The target was the UPF0355 protein SE_2351 from Staphylococcus epidermidis.

Target sequence: MAKITVVNNQDELYKVINQKKSEGYLETELAVISKSKLHLDDLHNSQISLMATSGSFSDRMSRLLTGEDGEETVLSRYDLTDNELEGYKQDILNDKMLVVANSDRSSHDEVEDNNAAYKEVDITHYAAESEGPKA

Starting binder sequence: SKELMKEKMKKILKVELKRFLIKVKKFLEKAPVLSKKLKDKLYNLIKKLAKQFKKEYSKKPNPSKTDLQDFVDFEIVVERYLKKVVKENQ

Modelled complex:
């Protein structure tokens, strides 16, 4: 279950990030959602996920394919009620930022992290594991 | 070190792009309400968009993990789009 904290500025952002780390969250379990891309070298060099809701490739494709804005696309990754979604969307649009802490290791990112270490070209092995063509 | 990280990220994107297109193909195969012609058009569109992501990513002077997260968000956008198309054809 994701825990979301709204922050109004850069100082609050760092305070909340440090608080989450002291609570035992790994940097890989933290994300920051903002309207515009953040230009913060410390965060850029960390393992914390930085998600911008506007100007990104995914935002452009969301508008093209579905007509949905980037805020809804990014927030759709979390189990939010309609009221929560609307509230956080407005926070982002008012130039606030969200710090997301999610310790759920069954997430899409966890699966991605395990895959690619050393087996970039094992297509034949992959097919055999999937009950694909065995011949 | 920056060159090594950049190369590692390119490898990750290559793997994720392949996995993504397989996932899209499997989704479309399980959507009987869509004609074969429409399934082919959708797959080719999504493949083209995924290749465009790879092209834009390759042009970045300093690609970061945020750019790879953007690909994950793009996968979510495609999933929602395809579900919407299936729903509209029921």
């Amino acid at each position: 279950m994701a825990k979301i904290t709204v922050v109004n500025n850069q100082d609050e952002l760092y305070k909340v990030i440090n608080q989450k780390k002291s609570e035992g969250y790994l940097e890989t379990e933290l994300a920051v959602i903002s309207k515009s891309k953040l230009h913060l070298d410390d965060l850029h060099n960390s393992q914390i996920s930085l998600m911008a809701t506007s100007g990104s490739f995914s935002d452009r494709m969301s508008r093209l394919l579905t007509g949905e804005d980037g805020e809804e696309t990014v927030l759709s990754r979390y189990d939010l009620t309609d009221n929560e979604l609307e509230g956080y969307k407005q926070d982002i649009l008012n130039d606030k930022m969200l710090v997301v802490a999610n310790s759920d290791r069954s997430s899409h990112d966890e699966v991605e992290d395990n895959n690619a270490a050393y087996k970039e070209v094992d297509i034949t092995h992959y097919a055999a594991e999937s009950e694909g063509p065995k011949a | 070190s920056k060159e090594l990280m950049k190369e590692k990220m390119k490898k990750i994107l290559k793997v994720e792009l392949k996995r993504f297109l397989i996932k899209v193909k499997k989704f479309l195969e399980k959507a009987p309400v869509l004609s074969k012609k429409l399934k082919d058009k959708l797959y080719n569109l999504i493949k083209k968009l995924a290749k465009q992501f790879k092209k834009e990513y390759s042009k970045k002077p300093n690609p970061s993990k945020t750019d790879l997260q953007d690909f994950v968000d793009f996968e979510i956008v495609v999933e929602r789009y395809l579900k919407k198309v299936v729903k509209e054809n029921q």

All structures and outcomes here were computed rather than measured, with each effect judged from a predicted interface.

## Step 1: M9I and E75Q

With M9I in helix 1 and E75Q in helix 3, the binder fared just as poorly in silico as the starting design. Neither version could be placed reliably on the target, so there were no contacts to interpret. The starting design remained the parent sequence.

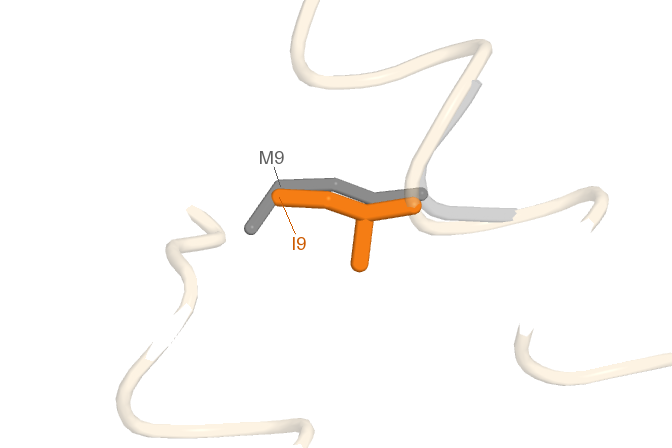
M9I, with the old binder laid onto the new pose, the old side chain gray and the new orange; target residues, otherwise blue, are too distant to appear. Throughout, dashed lines are the polar contacts of just the one model drawn; the text goes by what most predictions agree on, which may be fewer bonds.

## Step 2: I12K and V77H

Pairing I12K in helix 1 with V77H in helix 3 left the modelled interface equally poor. Both changes traded a branched hydrophobic side chain for a more polar one. The binder still had no well-defined position, and neither change was kept.

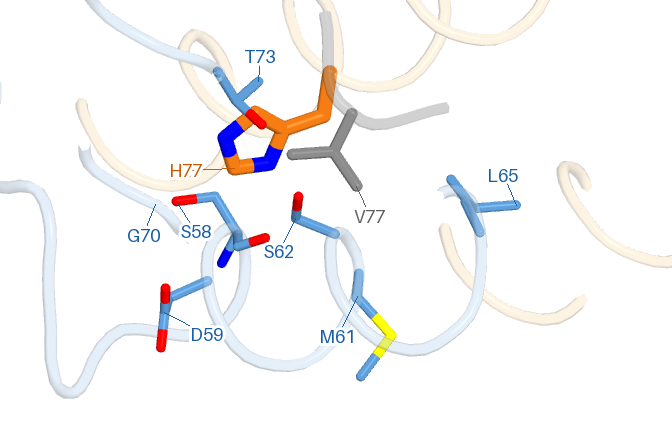
V77H among target residues including Ser58, Met61, Ser62 and Thr73.

## Step 3: T66E and E79K

Two changes in helix 3, T66E and E79K, improved the modelled interface slightly. The binder now settled on the target, with its Glu66 against target Lys37 and Leu50, while its Lys79 found no consistent partner. Although Glu66 made the direct contacts, the charge reversal at position 79 came with it, so neither could take sole credit. Both entered the parent sequence.

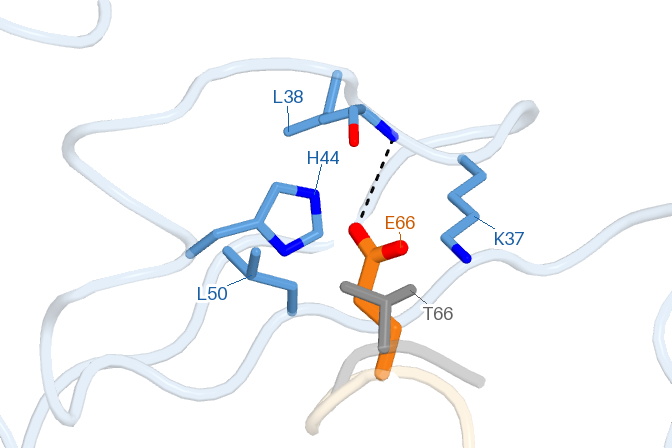
T66E beside target Lys37, Leu38, His44 and Leu50.

## Step 4: E66S and Q69N

Shortening two side chains, through E66S and Q69N, made little difference in silico. Binder Glu66 had rested on target Lys37 and Leu50, and binder Gln69 had only grazed target Arg77. With the shorter residues the placement became uncertain again, and the parent sequence was retained.

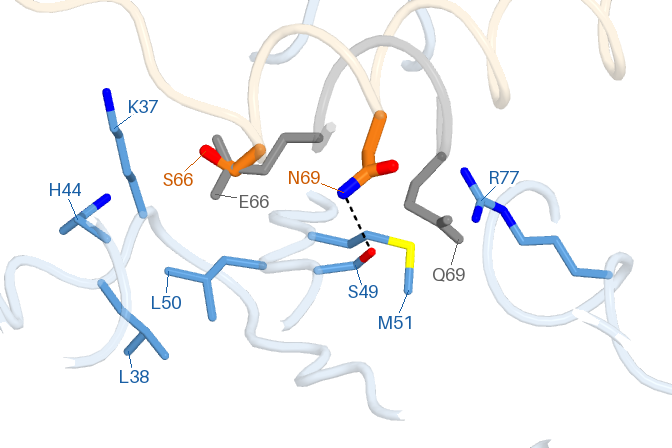
E66S and Q69N near target Lys37, His44, Ser49, Leu50 and Arg77.

## Step 5: F74V

The F74V variant slightly underperformed the parent sequence in silico. Phe74, in binder helix 3, had lain against target Phe57 and Met61, whereas valine gave no dependable placement. An aromatic ring suits this hydrophobic patch, and valine was probably too short to cover it. Phe74 stayed.

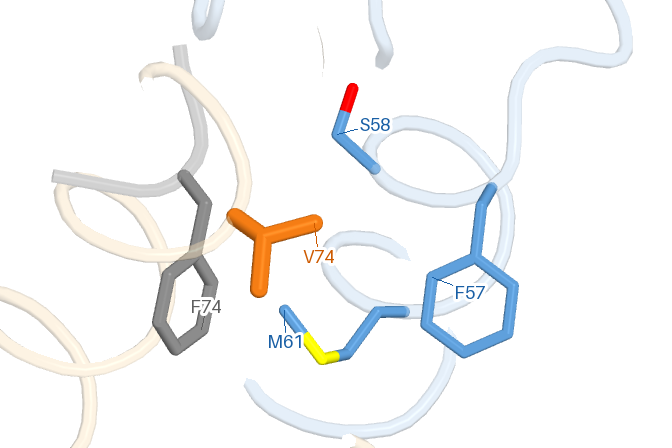
F74V facing target Phe57, Ser58 and Met61.

## Step 6: E66T and I76T

E66T together with I76T performed about as well as the parent sequence in silico. Before the changes, binder Glu66 met target Lys37 and Leu50, and binder Ile76 met target Thr73. Afterwards the binder's position was too uncertain to assign contacts or tell the two effects apart, and the pair was dropped.

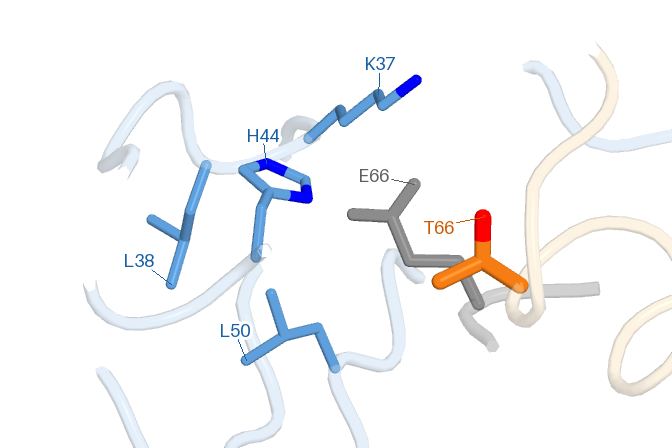
E66T with target Lys37, Leu38, His44 and Leu50.

## Step 7: K14H

After K14H in helix 1, the modelled interface was about as good as before. Neither lysine nor histidine engaged the target consistently. The binder moved, bringing its Val15 to target Tyr118 and its Lys18 to target Val121, while its Arg19 hydrogen-bonded to the backbone of target Asn114. These additions brought no net benefit, and Lys14 was retained.

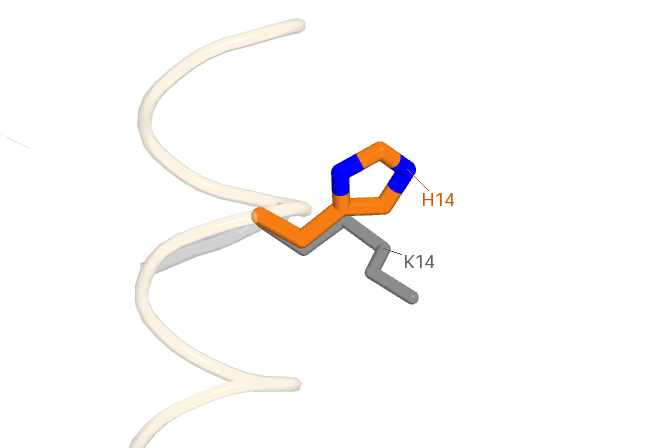
K14H, with the old binder laid onto the new pose and no target residue near enough to draw.

## Step 8: S64D and D73N

S64D, in the loop before helix 3, and D73N, within that helix, together outperformed the parent sequence in silico. Binder Ser64 had hydrogen-bonded to target Lys37, and aspartate turned this into a salt bridge. Binder position 73 went the other way, exchanging a salt bridge with target Arg77 for a hydrogen bond.

Matching the positive charge of Lys37 was a plausible source of the gain, but the binder also shifted and the two changes were not separated. Both were carried forward, joining Glu66 and Lys79.

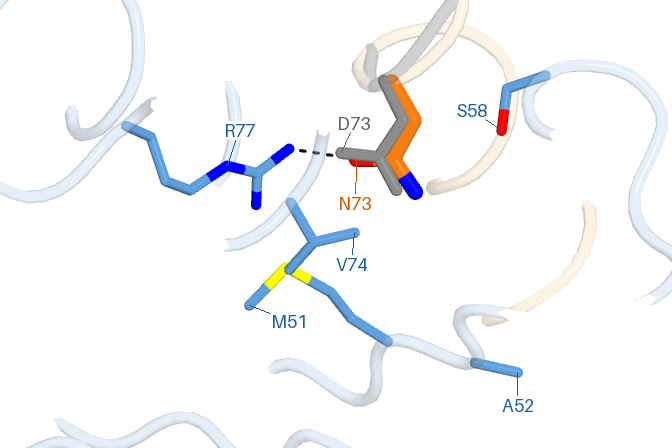
D73N, with the old binder laid onto the new pose, near target Met51, Ala52, Ser58, Val74 and Arg77.

## Step 9: K65F

With K65F, at the start of helix 3, the modelled interface deteriorated. Binder Lys65 had hydrogen-bonded to the backbone of target Leu43, Ser46 and Ile48 while lying along target His44 and Leu50. Lysine suits such a site because its flexible chain delivers an amino group to several carbonyl oxygens at once, which a phenyl ring cannot do.

In the repositioned binder, Phe65 lay against target Asn114, Asn115 and Ala116, and binder Ile76 left target Thr73. New helix 1 contacts with target Tyr118 and Ile123 apparently did not compensate, and the change was discarded.

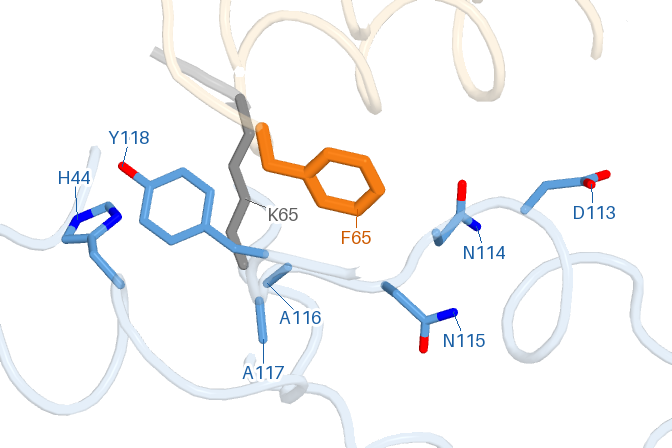
K65F with target His44 and the stretch from Asp113 to Tyr118.

## Step 10: K65F and R80S

Combining K65F with R80S made the modelled interface deteriorate sharply. Besides removing the lysine's backbone hydrogen bonds, this took away binder Arg80, which had formed a salt bridge with target Glu68 and leaned on target Ser76. No reliable placement remained. The larger loss than with K65F alone suggested that Arg80 helped secure the far end of helix 3. Neither change was kept.

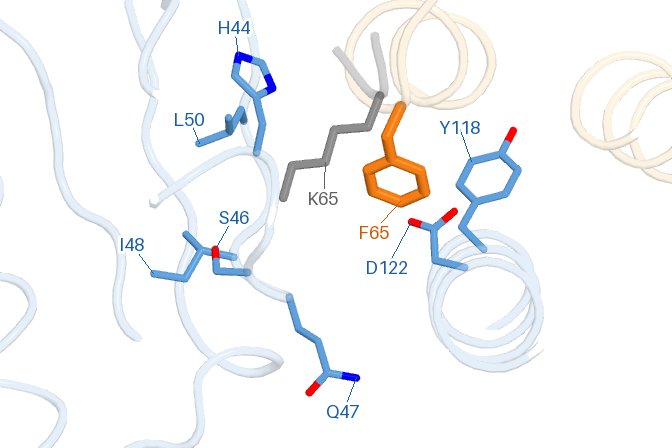
K65F near target His44, Ser46, Ile48, Leu50 and Tyr118.

## Step 11: Q52V and Y81S

The variant carrying Q52V in helix 2 and Y81S in helix 3 underperformed in silico. Valine kept the glutamine's contact with target Phe57, but where the tyrosine had rested on target Leu65, serine only brushed Leu65 and its neighbour Thr66. The binder shifted, its Val77 left target Ser58, and helix 1 picked up contacts toward the target's C-terminus. Losing the ring's hydrophobic surface may explain the decline, though Q52V could have contributed. Both were dropped.

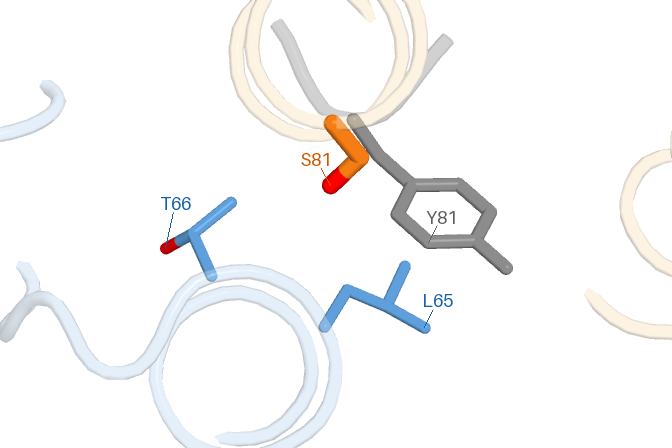
Y81S opposite target Leu65 and Thr66.

## Step 12: V77S

V77S was roughly neutral in silico. Binder Val77 had nestled among target Ser58, Met61, Ser62 and Thr73, and serine reached only Ser62. As the binder moved, its Ile12 met target Gly132 and Pro133, and its Lys23 hydrogen-bonded to the backbone of target Asp122. Either these offset the loss or the valine mattered less than its contacts implied. The parent sequence stood.

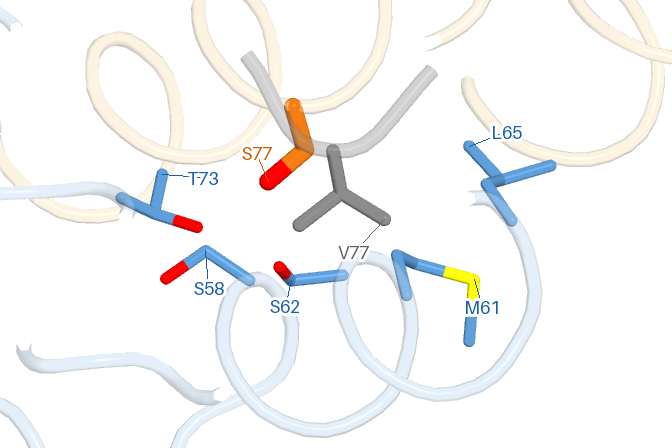
V77S surrounded by target Ser58, Met61, Ser62, Leu65 and Thr73.

## Step 13: Q69Y and V72L

When Q69Y and V72L enlarged two helix 3 residues, the modelled interface deteriorated. Binder Gln69 had skimmed target Ser49, Leu50, Met51 and Arg77, and binder Val72 had just reached that arginine. The new tyrosine pressed against target Ser49, Met51, Asn114 and Tyr118 and hydrogen-bonded to Arg77, while the leucine met target Asn114 and Ala117.

These richer contacts did not explain the loss, although the added bulk may have pushed the binder into a less favorable position. Neither change was adopted.

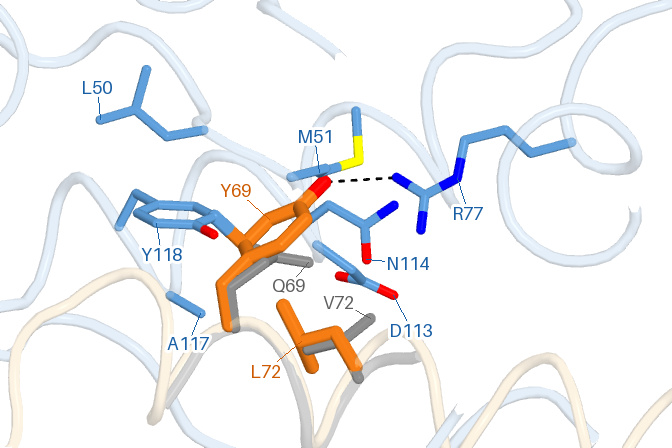
Q69Y and V72L near target Met51, Arg77, Asn114, Ala117 and Tyr118.

## Step 14: E66T

On its own, the reversion E66T outperformed the parent sequence in silico. Binder Glu66 had contacted target Lys37, His44 and Leu50 and hydrogen-bonded to the backbone of target Ala52. Threonine touched only Lys37, and a shift brought binder Asp67 against that lysine too.

With binder Asp64 and Asp67 close by, a compact, neutral residue may have fitted better than another carboxylate. The same reversion had brought no gain in step 6, alongside I76T and before S64D and D73N, so its value seemed to depend on context. Thr66 joined Asp64, Asn73 and Lys79 in the parent sequence.

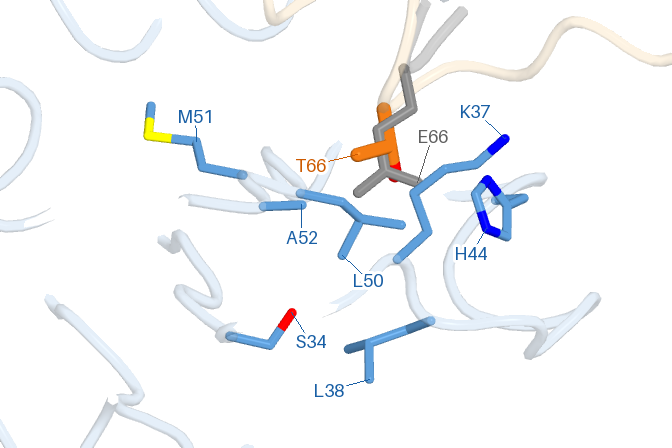
E66T among target residues including Lys37, His44, Leu50 and Ala52.

## Step 15: T66E and N73D

T66E with N73D underperformed by a wide margin in silico. Binder Glu66 made a salt bridge with target Lys37, which threonine had simply rested against, and reached target Leu50. At binder position 73, faint contacts around target Met51, Ser58 and Val74 gave way to a salt bridge with target Arg77.

However, the binder moved, and its Lys65 lost the backbone hydrogen bond to target Leu43 and the contacts with target His44 and Leu50. That loss probably outweighed the salt bridges and new helix 1 contacts at the target's C-terminus. The pair was rejected.

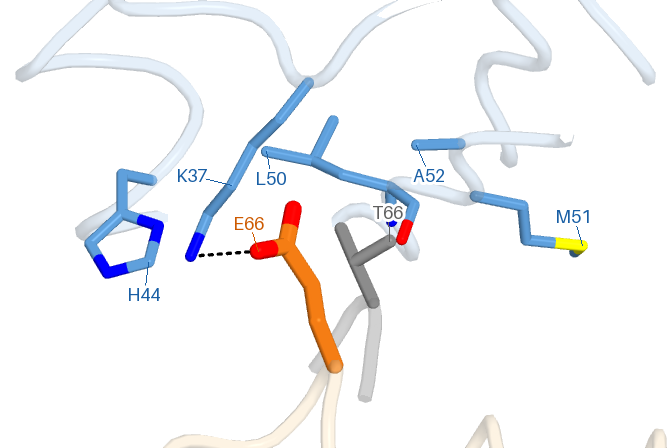
T66E next to target Lys37, His44, Leu50, Met51 and Ala52.

## Step 16: V72I

The conservative change V72I left the modelled interface about level with that of the parent sequence. Valine had contacted target Asn114, and isoleucine extended this to target Ala117 and Tyr118. Binder Lys8 also gained a salt bridge with target Asp122, and binder Met9 met target Val121. The extra carbon was accommodated without evident benefit, so Val72 stayed.

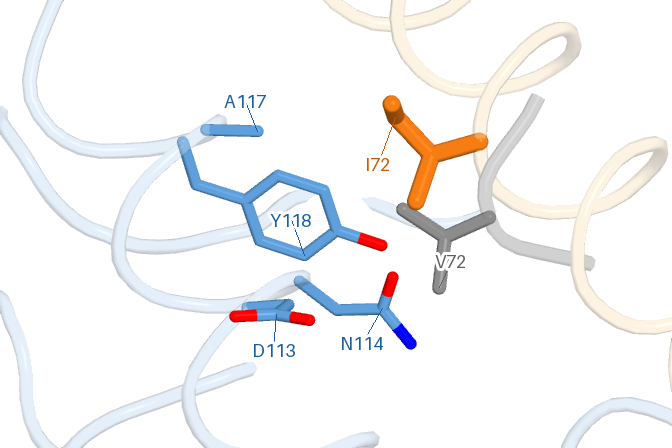
V72I beside target Asp113, Asn114, Ala117 and Tyr118.

## Step 17: N73D

N73D alone had no appreciable effect in silico. Aspartate replaced the asparagine's glancing contacts with a salt bridge to target Arg77. Binder Ile76 lost target Thr73, while helix 1 reached target Ser130, Glu131 and Lys134. The change was not kept, but it pointed to T66E, alone or in combination, as the problem in step 15, and indirectly to S64D as the useful change in step 8.

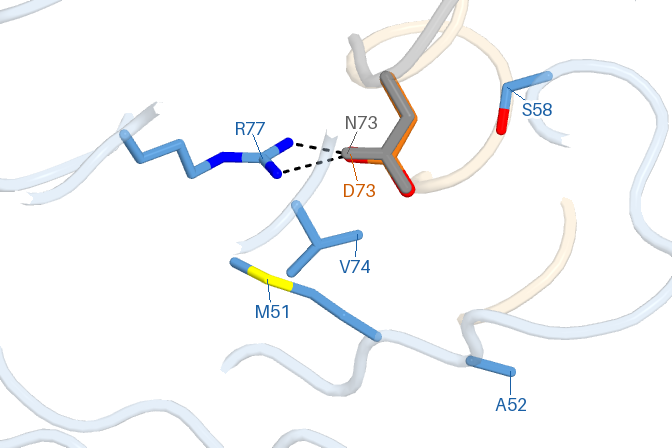
N73D with target Met51, Ala52, Ser58, Val74 and Arg77.

## Step 18: T66L

T66L caused a large deterioration of the modelled interface. Leucine kept the threonine's contact with target Lys37 and added target Leu50, and the binder shifted so that its Lys8 and Ile12 met target Asn114. As in step 15, binder Lys65 lost its hold on target Leu43, His44 and Leu50. Because leucine is uncharged, this suggested that a longer side chain at position 66 could itself unseat the neighbouring lysine. Thr66 remained.

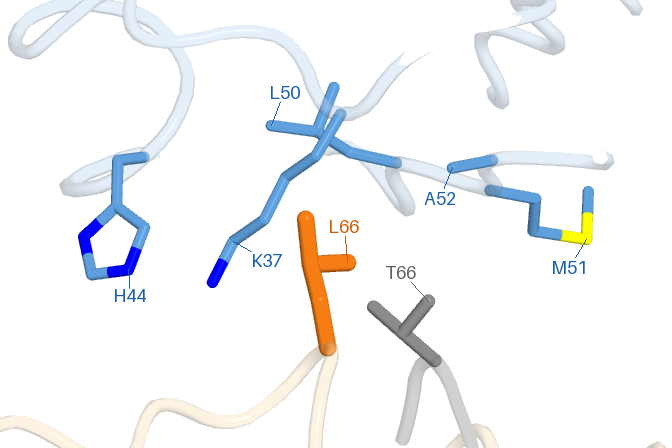
T66L facing target Lys37, His44, Leu50, Met51 and Ala52.

## Step 19: T66E and K83N

Together, T66E and K83N underperformed the parent sequence in silico. Where threonine had met only target Lys37, glutamate also spread over target Leu50, Met51 and Ala52 and hydrogen-bonded to the target backbone at Leu38 and Ala52. Binder Lys83 had lacked a stable partner, and asparagine merely grazed target Asn115 and Ala117.

In the altered pose, helix 1 reached target Ala127 and Glu131, but binder Asp67 lost target Lys37. Undoing that gain from step 14 may explain the decline, though K83N was never tested alone. Neither change was kept.

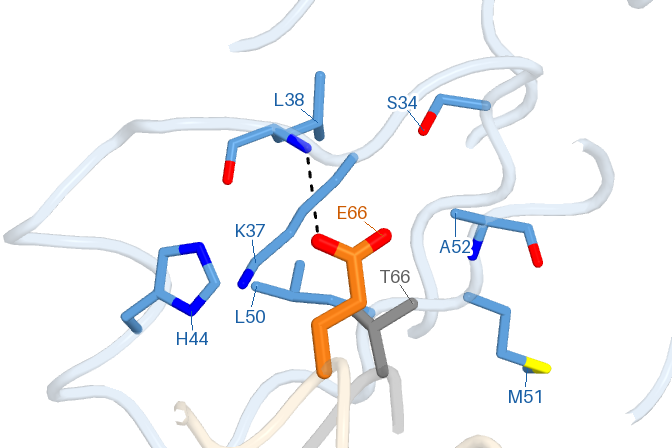
T66E near target Lys37, Leu38, Leu50, Met51 and Ala52.

## The resulting design

The best design was the one from step 14, which differed from the start by S64D, D73N and E79K. It far outperformed the starting design in silico, although confidence in its predicted interface was only moderate.

Final binder sequence: SKELMKEKMKKILKVELKRFLIKVKKFLEKAPVLSKKLKDKLYNLIKKLAKQFKKEYSKKPNPDKTDLQDFVNFEIVVKRYLKKVVKENQ

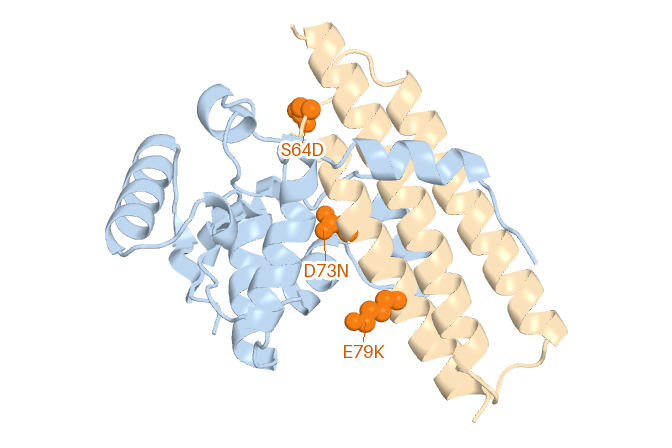
The whole final complex, with the target pale blue, the binder pale orange and the side chains changed by S64D, D73N and E79K as orange spheres.

## What this target wants from a binder

The predictions favored an interface carried by binder helix 3 and the loop before it. They preferred lysine at binder position 65, bonded to the backbone of target Leu43, Ser46 and Ile48. Beside it, they favored aspartates at 64 and 67 pairing with target Lys37 and, in that setting, a compact threonine at 66. Binder Asp70 hydrogen-bonded to target Ser56, Ser58 and the Phe57 backbone, but was never varied.

Further along, the models favored large hydrophobic side chains, with binder Phe74 on target Phe57 and Met61 and binder Tyr81 on target Leu65, supported by Leu49 and Phe53 from binder helix 2. Binder Arg80 supplied a positive partner for target Glu68. The evidence for Phe74 was slight, and that for positions 80 and 81 came from paired changes. Binder positions 72, 73 and 77 each tolerated a modest substitution.

The predictions argued against phenylalanine at 65, added bulk at 69 and 72 together, and glutamate or leucine at 66 once Asp64 was present. Extra contacts between helix 1 and the target's C-terminal region appeared repeatedly without a benefit. Keeping binder Lys65 seated and target Lys37 paired seemed to matter more than adding contacts.